The target was a DUF6129 domain-containing protein from Pseudomonadota, or possibly one domain of it. Its site ran across several strands rich in nonpolar side chains, bordered by helices and loops bearing acidic residues.

Target sequence: MISQTLLDDVVRQAEQGVLGESLLASLRSAHPGVHFTCCMDDDVVVNAKPVVERPGFNVYLVNSCDHCSVLTNDLDSASGIVLAEIIED

Starting design, an 83-residue minibinder: GEERLAAIIEWLKRPPPFDFPERFSPSGGEALLEILRRHRAIFKELLAEHPDHKALQKAYKKHRKRWDMVFFNFPSLRKYENQ

All structures and binding changes described here were computed, not measured. Each candidate was made from the current lead, the best design up to that point.

The first candidate carried F20V and F24L in binder helix 2, where F20 had rested on target L71 and V82, and F24 on target V62. The variant was predicted to lose affinity. V20 only grazed target C39 and D43, and binder L24 found no steady partner, suggesting a loss of nonpolar packing.

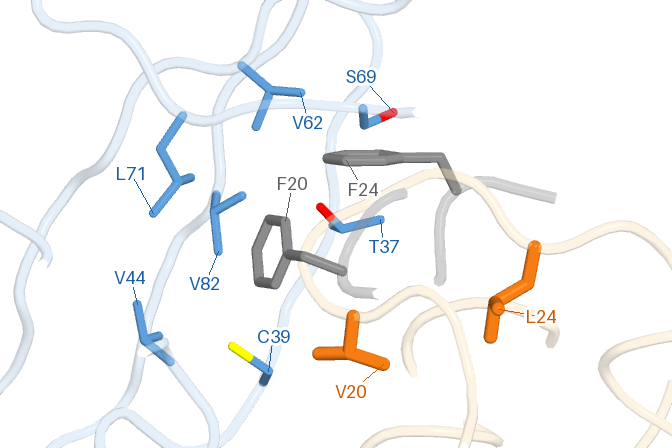
F20V and F24L, with old side chains gray, new ones orange, and target residues including V62, L71 and V82 blue. Each close-up shows one of several predicted models, with close polar atoms joined by dashes; a bond that most other predictions lack is treated as absent in the text.

F20Y, M69W and P75N came together. Binder F20 had touched target L71 and V82; M69, in helix 4, target C38, C39, M40 and E85; and P75, in helix 5, target E21. The computed effect on binding was strongly unfavorable. No reliable pose emerged, so no single swap could be blamed.

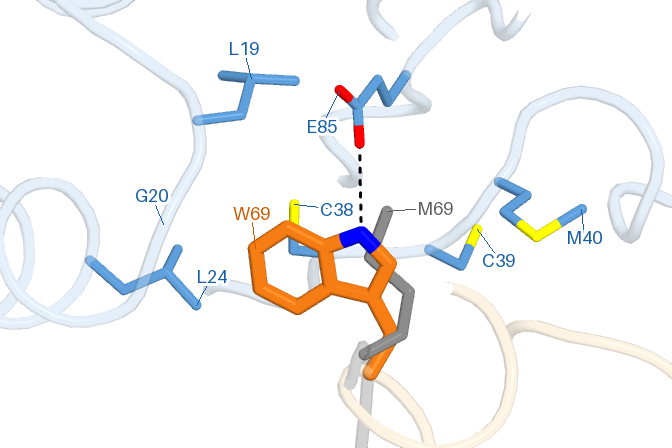
M69W beside target C38, C39, M40 and E85.

K65H and R66V replaced helix 4 residues that lay against target M40 and formed salt bridges with target E85 and D43, respectively. The modelled interface weakened greatly. The binder could not be placed with confidence, plausibly because two charges facing an acidic surface were gone.

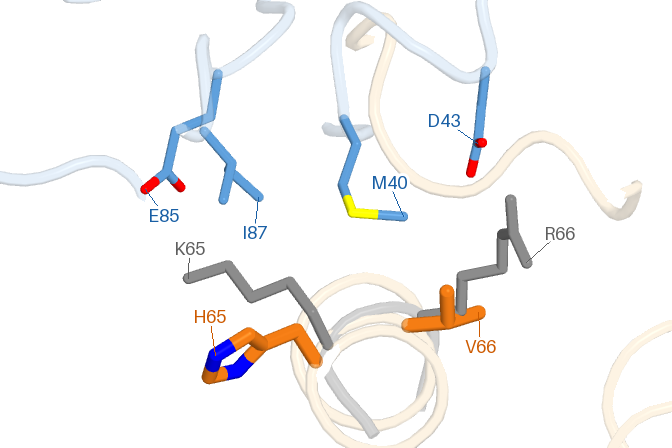
K65H and R66V, laid onto the earlier pose, with target M40, D43 and E85.

P21Q, F24N and K65S altered binder residues touching, in turn, target S69, target V62, and target M40, E85 and I87. This variant was expected to roughly keep its affinity, and the lead stood. Q21 had no steady contact and S65 lost the salt bridge, but N24 hydrogen-bonded to target T37 and binder K62 reached target I87 and D89, perhaps in compensation.

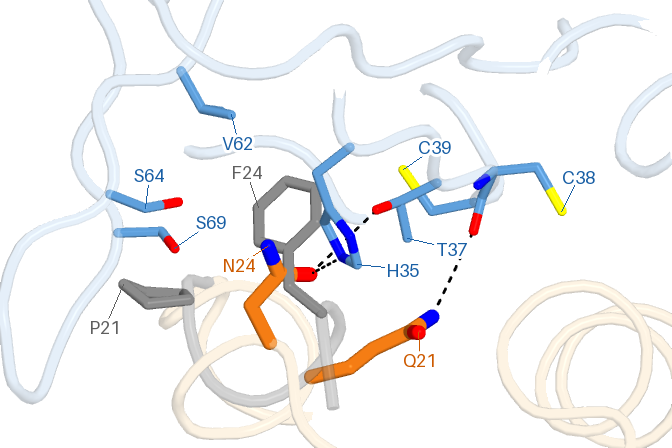
F24N and P21Q near target H35, T37, V62 and S69.

K54P changed a helix 4 residue with no lasting target contact. Its predicted effect was essentially null, and it was not kept. Proline can disrupt a helix, but P54 also stayed clear of the target, which may explain the tolerance.

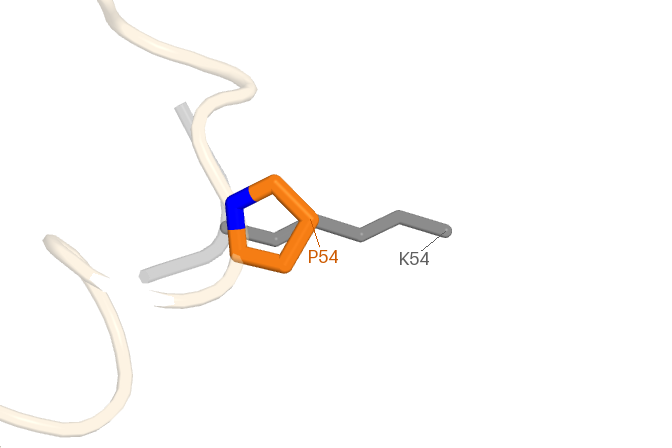
K54P, with no target residue near enough to draw.

F24I, R66Y and F72D replaced binder contacts with target V62, with M40 and D43, and with G20, respectively. The model indicated a much weaker interface. It gave no dependable pose, though removing a positive charge and adding a negative one may have suited the acidic site poorly.

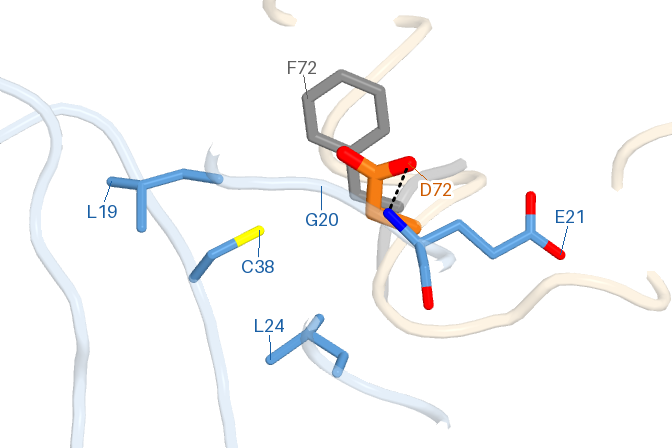
F72D near target G20, E21 and L24.

K62D, F72Q and N73T all fell in helix 4. Binder K62 had paired with target D42, F72 had touched target G20, and N73 had hydrogen-bonded to target R28 and C38. Predicted affinity fell sharply, and the pose was uncertain. Repulsion between binder D62 and target D42 was one possible cause.

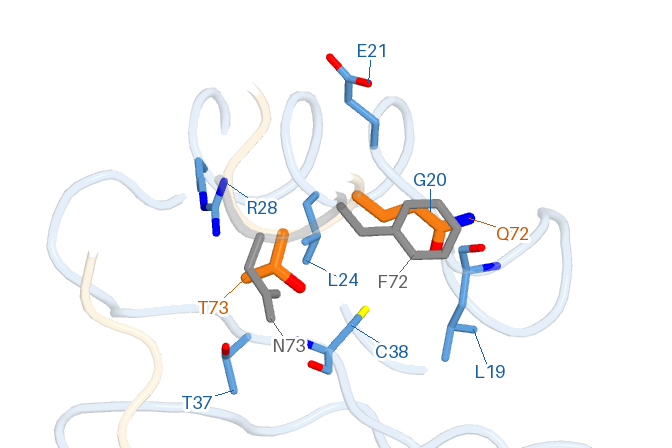
N73T and F72Q, laid onto the earlier pose, with target G20, R28, T37 and C38.

P21N, F72S and P75Y changed the binder's partners for target S69, G20 and E21, respectively. The computed effect was unfavorable. N21 brushed target S69 and V70, and S72 met target E21, but Y75 held no steady contact. Binder R78 also lost its salt bridge to target E21, which may have contributed.

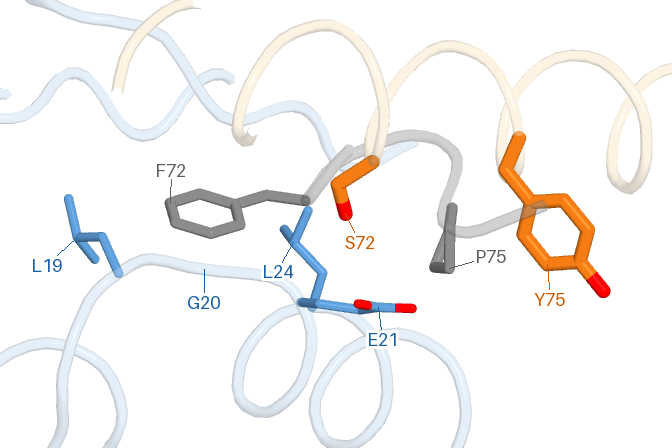
F72S and P75Y near target G20 and E21.

K65R, F72I and P75T replaced a salt bridge partner of target E85 and residues resting on target G20 and E21. The modelled interface weakened, and the binder shifted. R65 kept the bridge and I72 touched target G20 and E21, but T75 disengaged. The lost links from binder N73 to target R28 and binder R78 to target E21 possibly outweighed new ones to target D89.

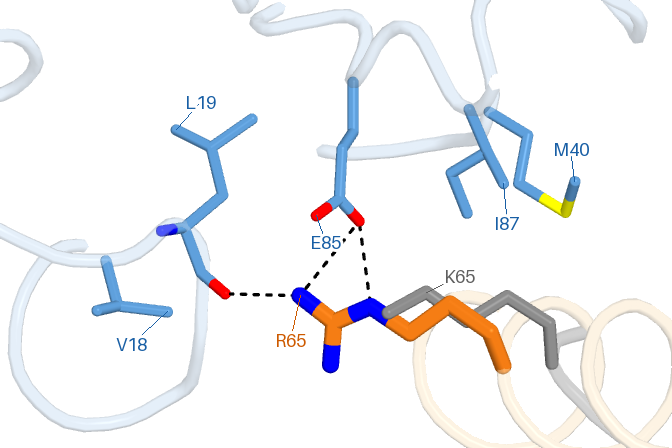
K65R with target L19, E85 and I87.

R23L and M69F came next. R23, in helix 2, had only skimmed target T37, C39 and D43, while M69 lay on target C38, C39, M40 and E85. Predicted affinity stayed about level, leaving the lead unchanged. L23 settled on target C39 and F69 kept the methionine's partners, although binder K65 left target M40, so gains and losses may have cancelled.

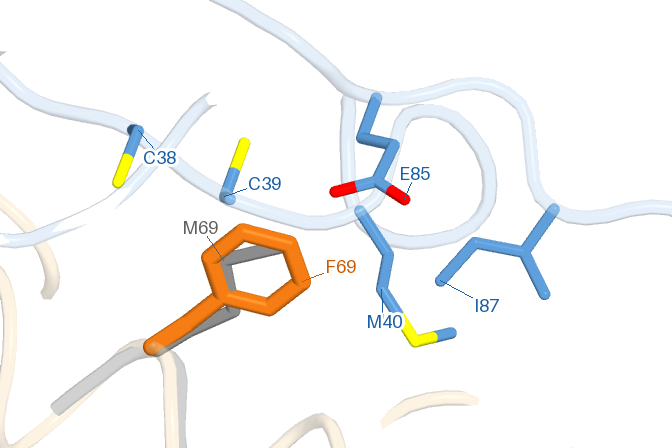
M69F against target C38, C39, M40 and E85.

P21W and K58R replaced a helix 2 proline resting on target S69 and a helix 4 lysine grazing target D89. The predicted effect was favorable, and this candidate became the current lead. W21 spread over target V62, S69, L71 and V82 and hydrogen-bonded to the S69 backbone, while R58 still hardly reached target D89. The broad indole ring seemed the likelier contributor, though neither swap was tried alone.

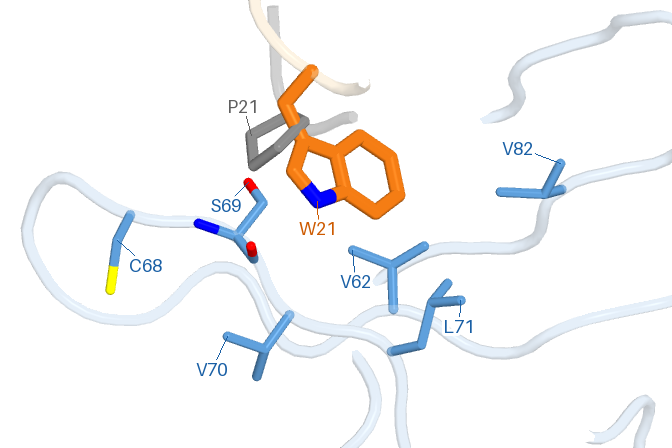
P21W among target V62, S69, L71 and V82.

R66F and P75I were made on this lead, where R66 touched target M40 and paired with target D43, and P75 met target E21. The interface was modelled as far weaker, with no trustworthy pose. Losing either the salt bridge or the proline could have been responsible.

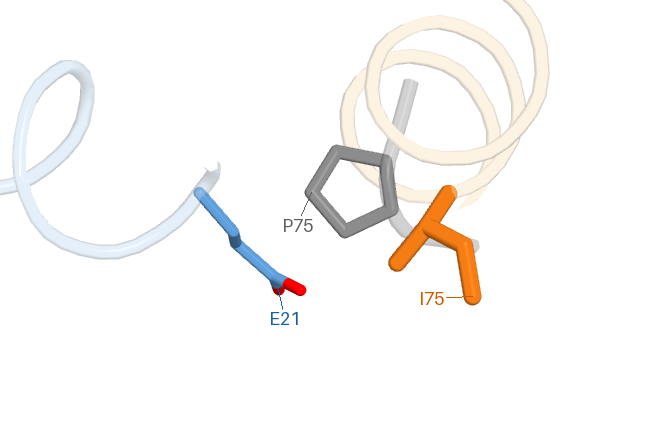
P75I, laid onto the earlier pose, beside target E21.

F24M, R66M and F72I replaced binder contacts with target T37 and C39, with M40 and D43, and with G20 and E21, respectively. The variant lost much of its predicted affinity. In a shifted pose, M24 had no stable partner and I72 lay on target G20, L24 and C38. M66 still touched target M40 but could not pair with target D43, hinting that packing alone did not replace the arginine.

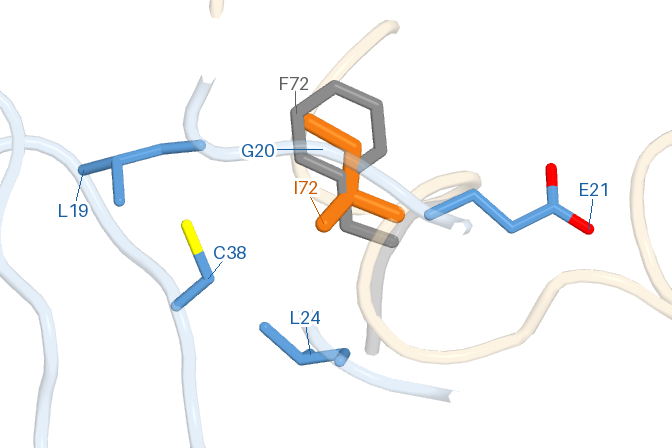
F72I with target G20, L24 and C38.

P75Y alone replaced the helix 5 proline lying against target E21. Its computed effect was strongly unfavorable. Y75 made no steady contact, and binder F20 and W21 lost some of theirs. Proline's rigid ring may have maintained a local shape that helped seat the whole binder.

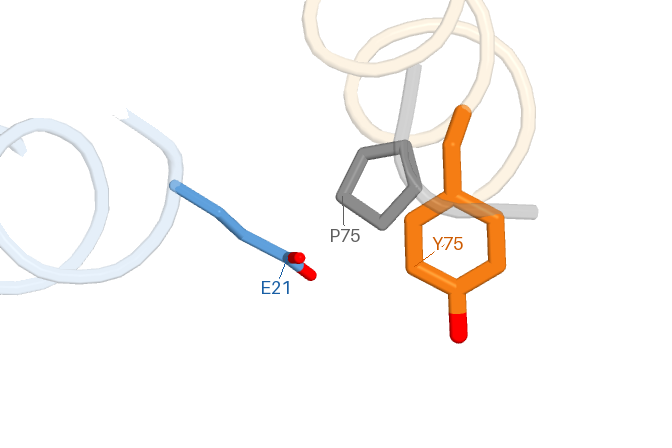
P75Y beside target E21.

R23L alone removed an arginine that, in the current lead, formed a salt bridge with target D43. The modelled interface strengthened, and the swap was carried forward. L23 lay against target C39, while binder F24 gained target V62 and V82. Nonpolar packing apparently served better here than the charge pair. The same swap had brought no gain alongside M69F and without W21, so its benefit probably depended on context.

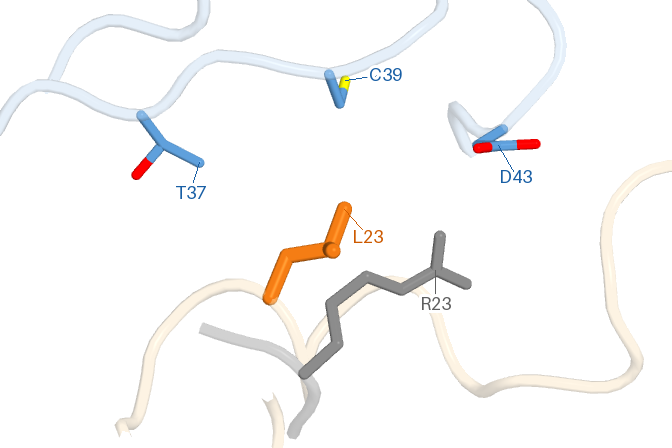
R23L with target T37, C39 and D43.

W21D and F72S removed two binder rings, one covering target V62, S69, V70 and L71, the other target G20, E21 and C38. The variant was predicted to keep about the same affinity and was not adopted. D21 merely brushed target C68 and S69, while S72 hydrogen-bonded to the target E21 backbone and binder N73 regained its bond to target R28. These bonds may have compensated, but the contacts did not fully explain the tolerance.

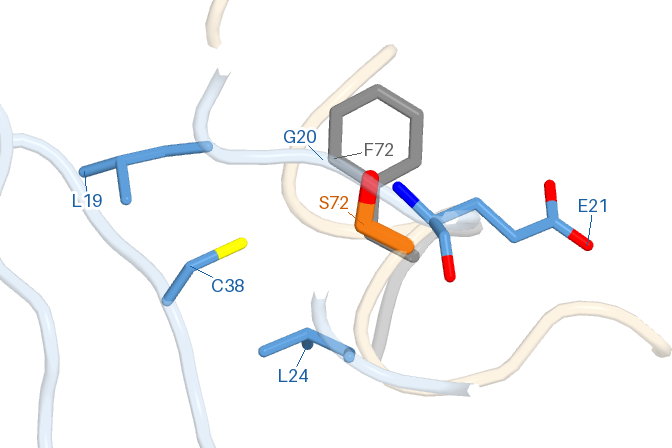
F72S near target G20, E21 and C38.

F20L, F24V and K62R came together. Binder F20 had lain on target V44, V45 and L71, and F24 on target T37, V62 and V82, while K62 bridged target D42 and D89. The predicted effect was favorable, making this the current lead. L20 covered target V62, S69, V70 and L71, largely taking over from binder W21, and V24 made only light contact. R62 kept both bridges and hydrogen-bonded to the target I87 backbone, and binder R14 paired with target D42. Repacking and the added polar links may both have helped, but their shares could not be separated.

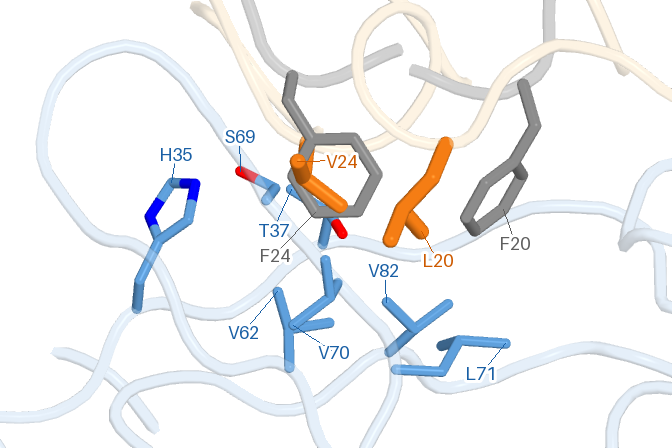
F20L and F24V near target V62, S69, V70, L71 and V82.

That candidate was the best overall. It carried F20L, P21W, R23L, F24V, K58R and K62R, and was predicted to bind far better than the start, with a confidently modelled interface.

Final sequence: GEERLAAIIEWLKRPPPFDLWELVSPSGGEALLEILRRHRAIFKELLAEHPDHKALQRAYKRHRKRWDMVFFNFPSLRKYENQ

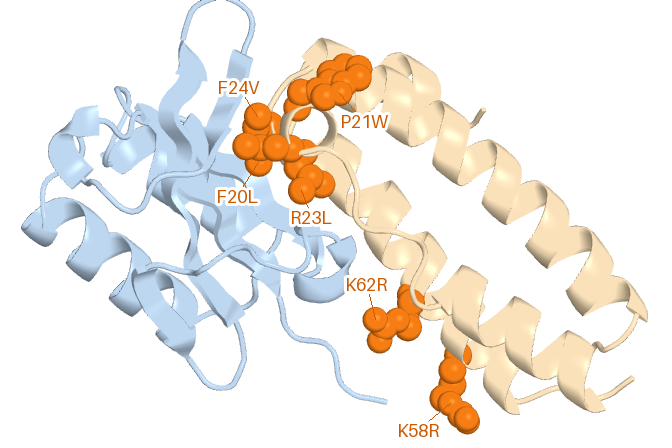
The final complex, with the target pale blue, the binder pale orange, and side chains that differ from the start as orange spheres.

The predictions favored a binder that laid nonpolar side chains on the target's strands and positive charges along its acidic border. The nonpolar part comprised binder L20 on target V62, S69, V70 and L71, binder L23 on target C39, and binder M69 on target C38 and C39. The charged part paired binder R62 with target D42 and D89, R66 with target D43, K65 with target E85, and R78 with target E21. Binder N73 added hydrogen bonds to target R28 and C38. Binder positions 21, 24, 65 and 72 accepted small or polar residues in some combinations.

The clearest thing to avoid was replacing binder P75: tyrosine alone caused a large predicted loss, and every candidate lacking the proline fared worse. Every candidate lacking R66 fared far worse, as did those placing an acid at binder position 62 or 72, although those swaps always came with others. On that evidence, the predictions favored keeping the proline and the positive charges at 62 and 66 while adjusting the nonpolar fit of helix 2.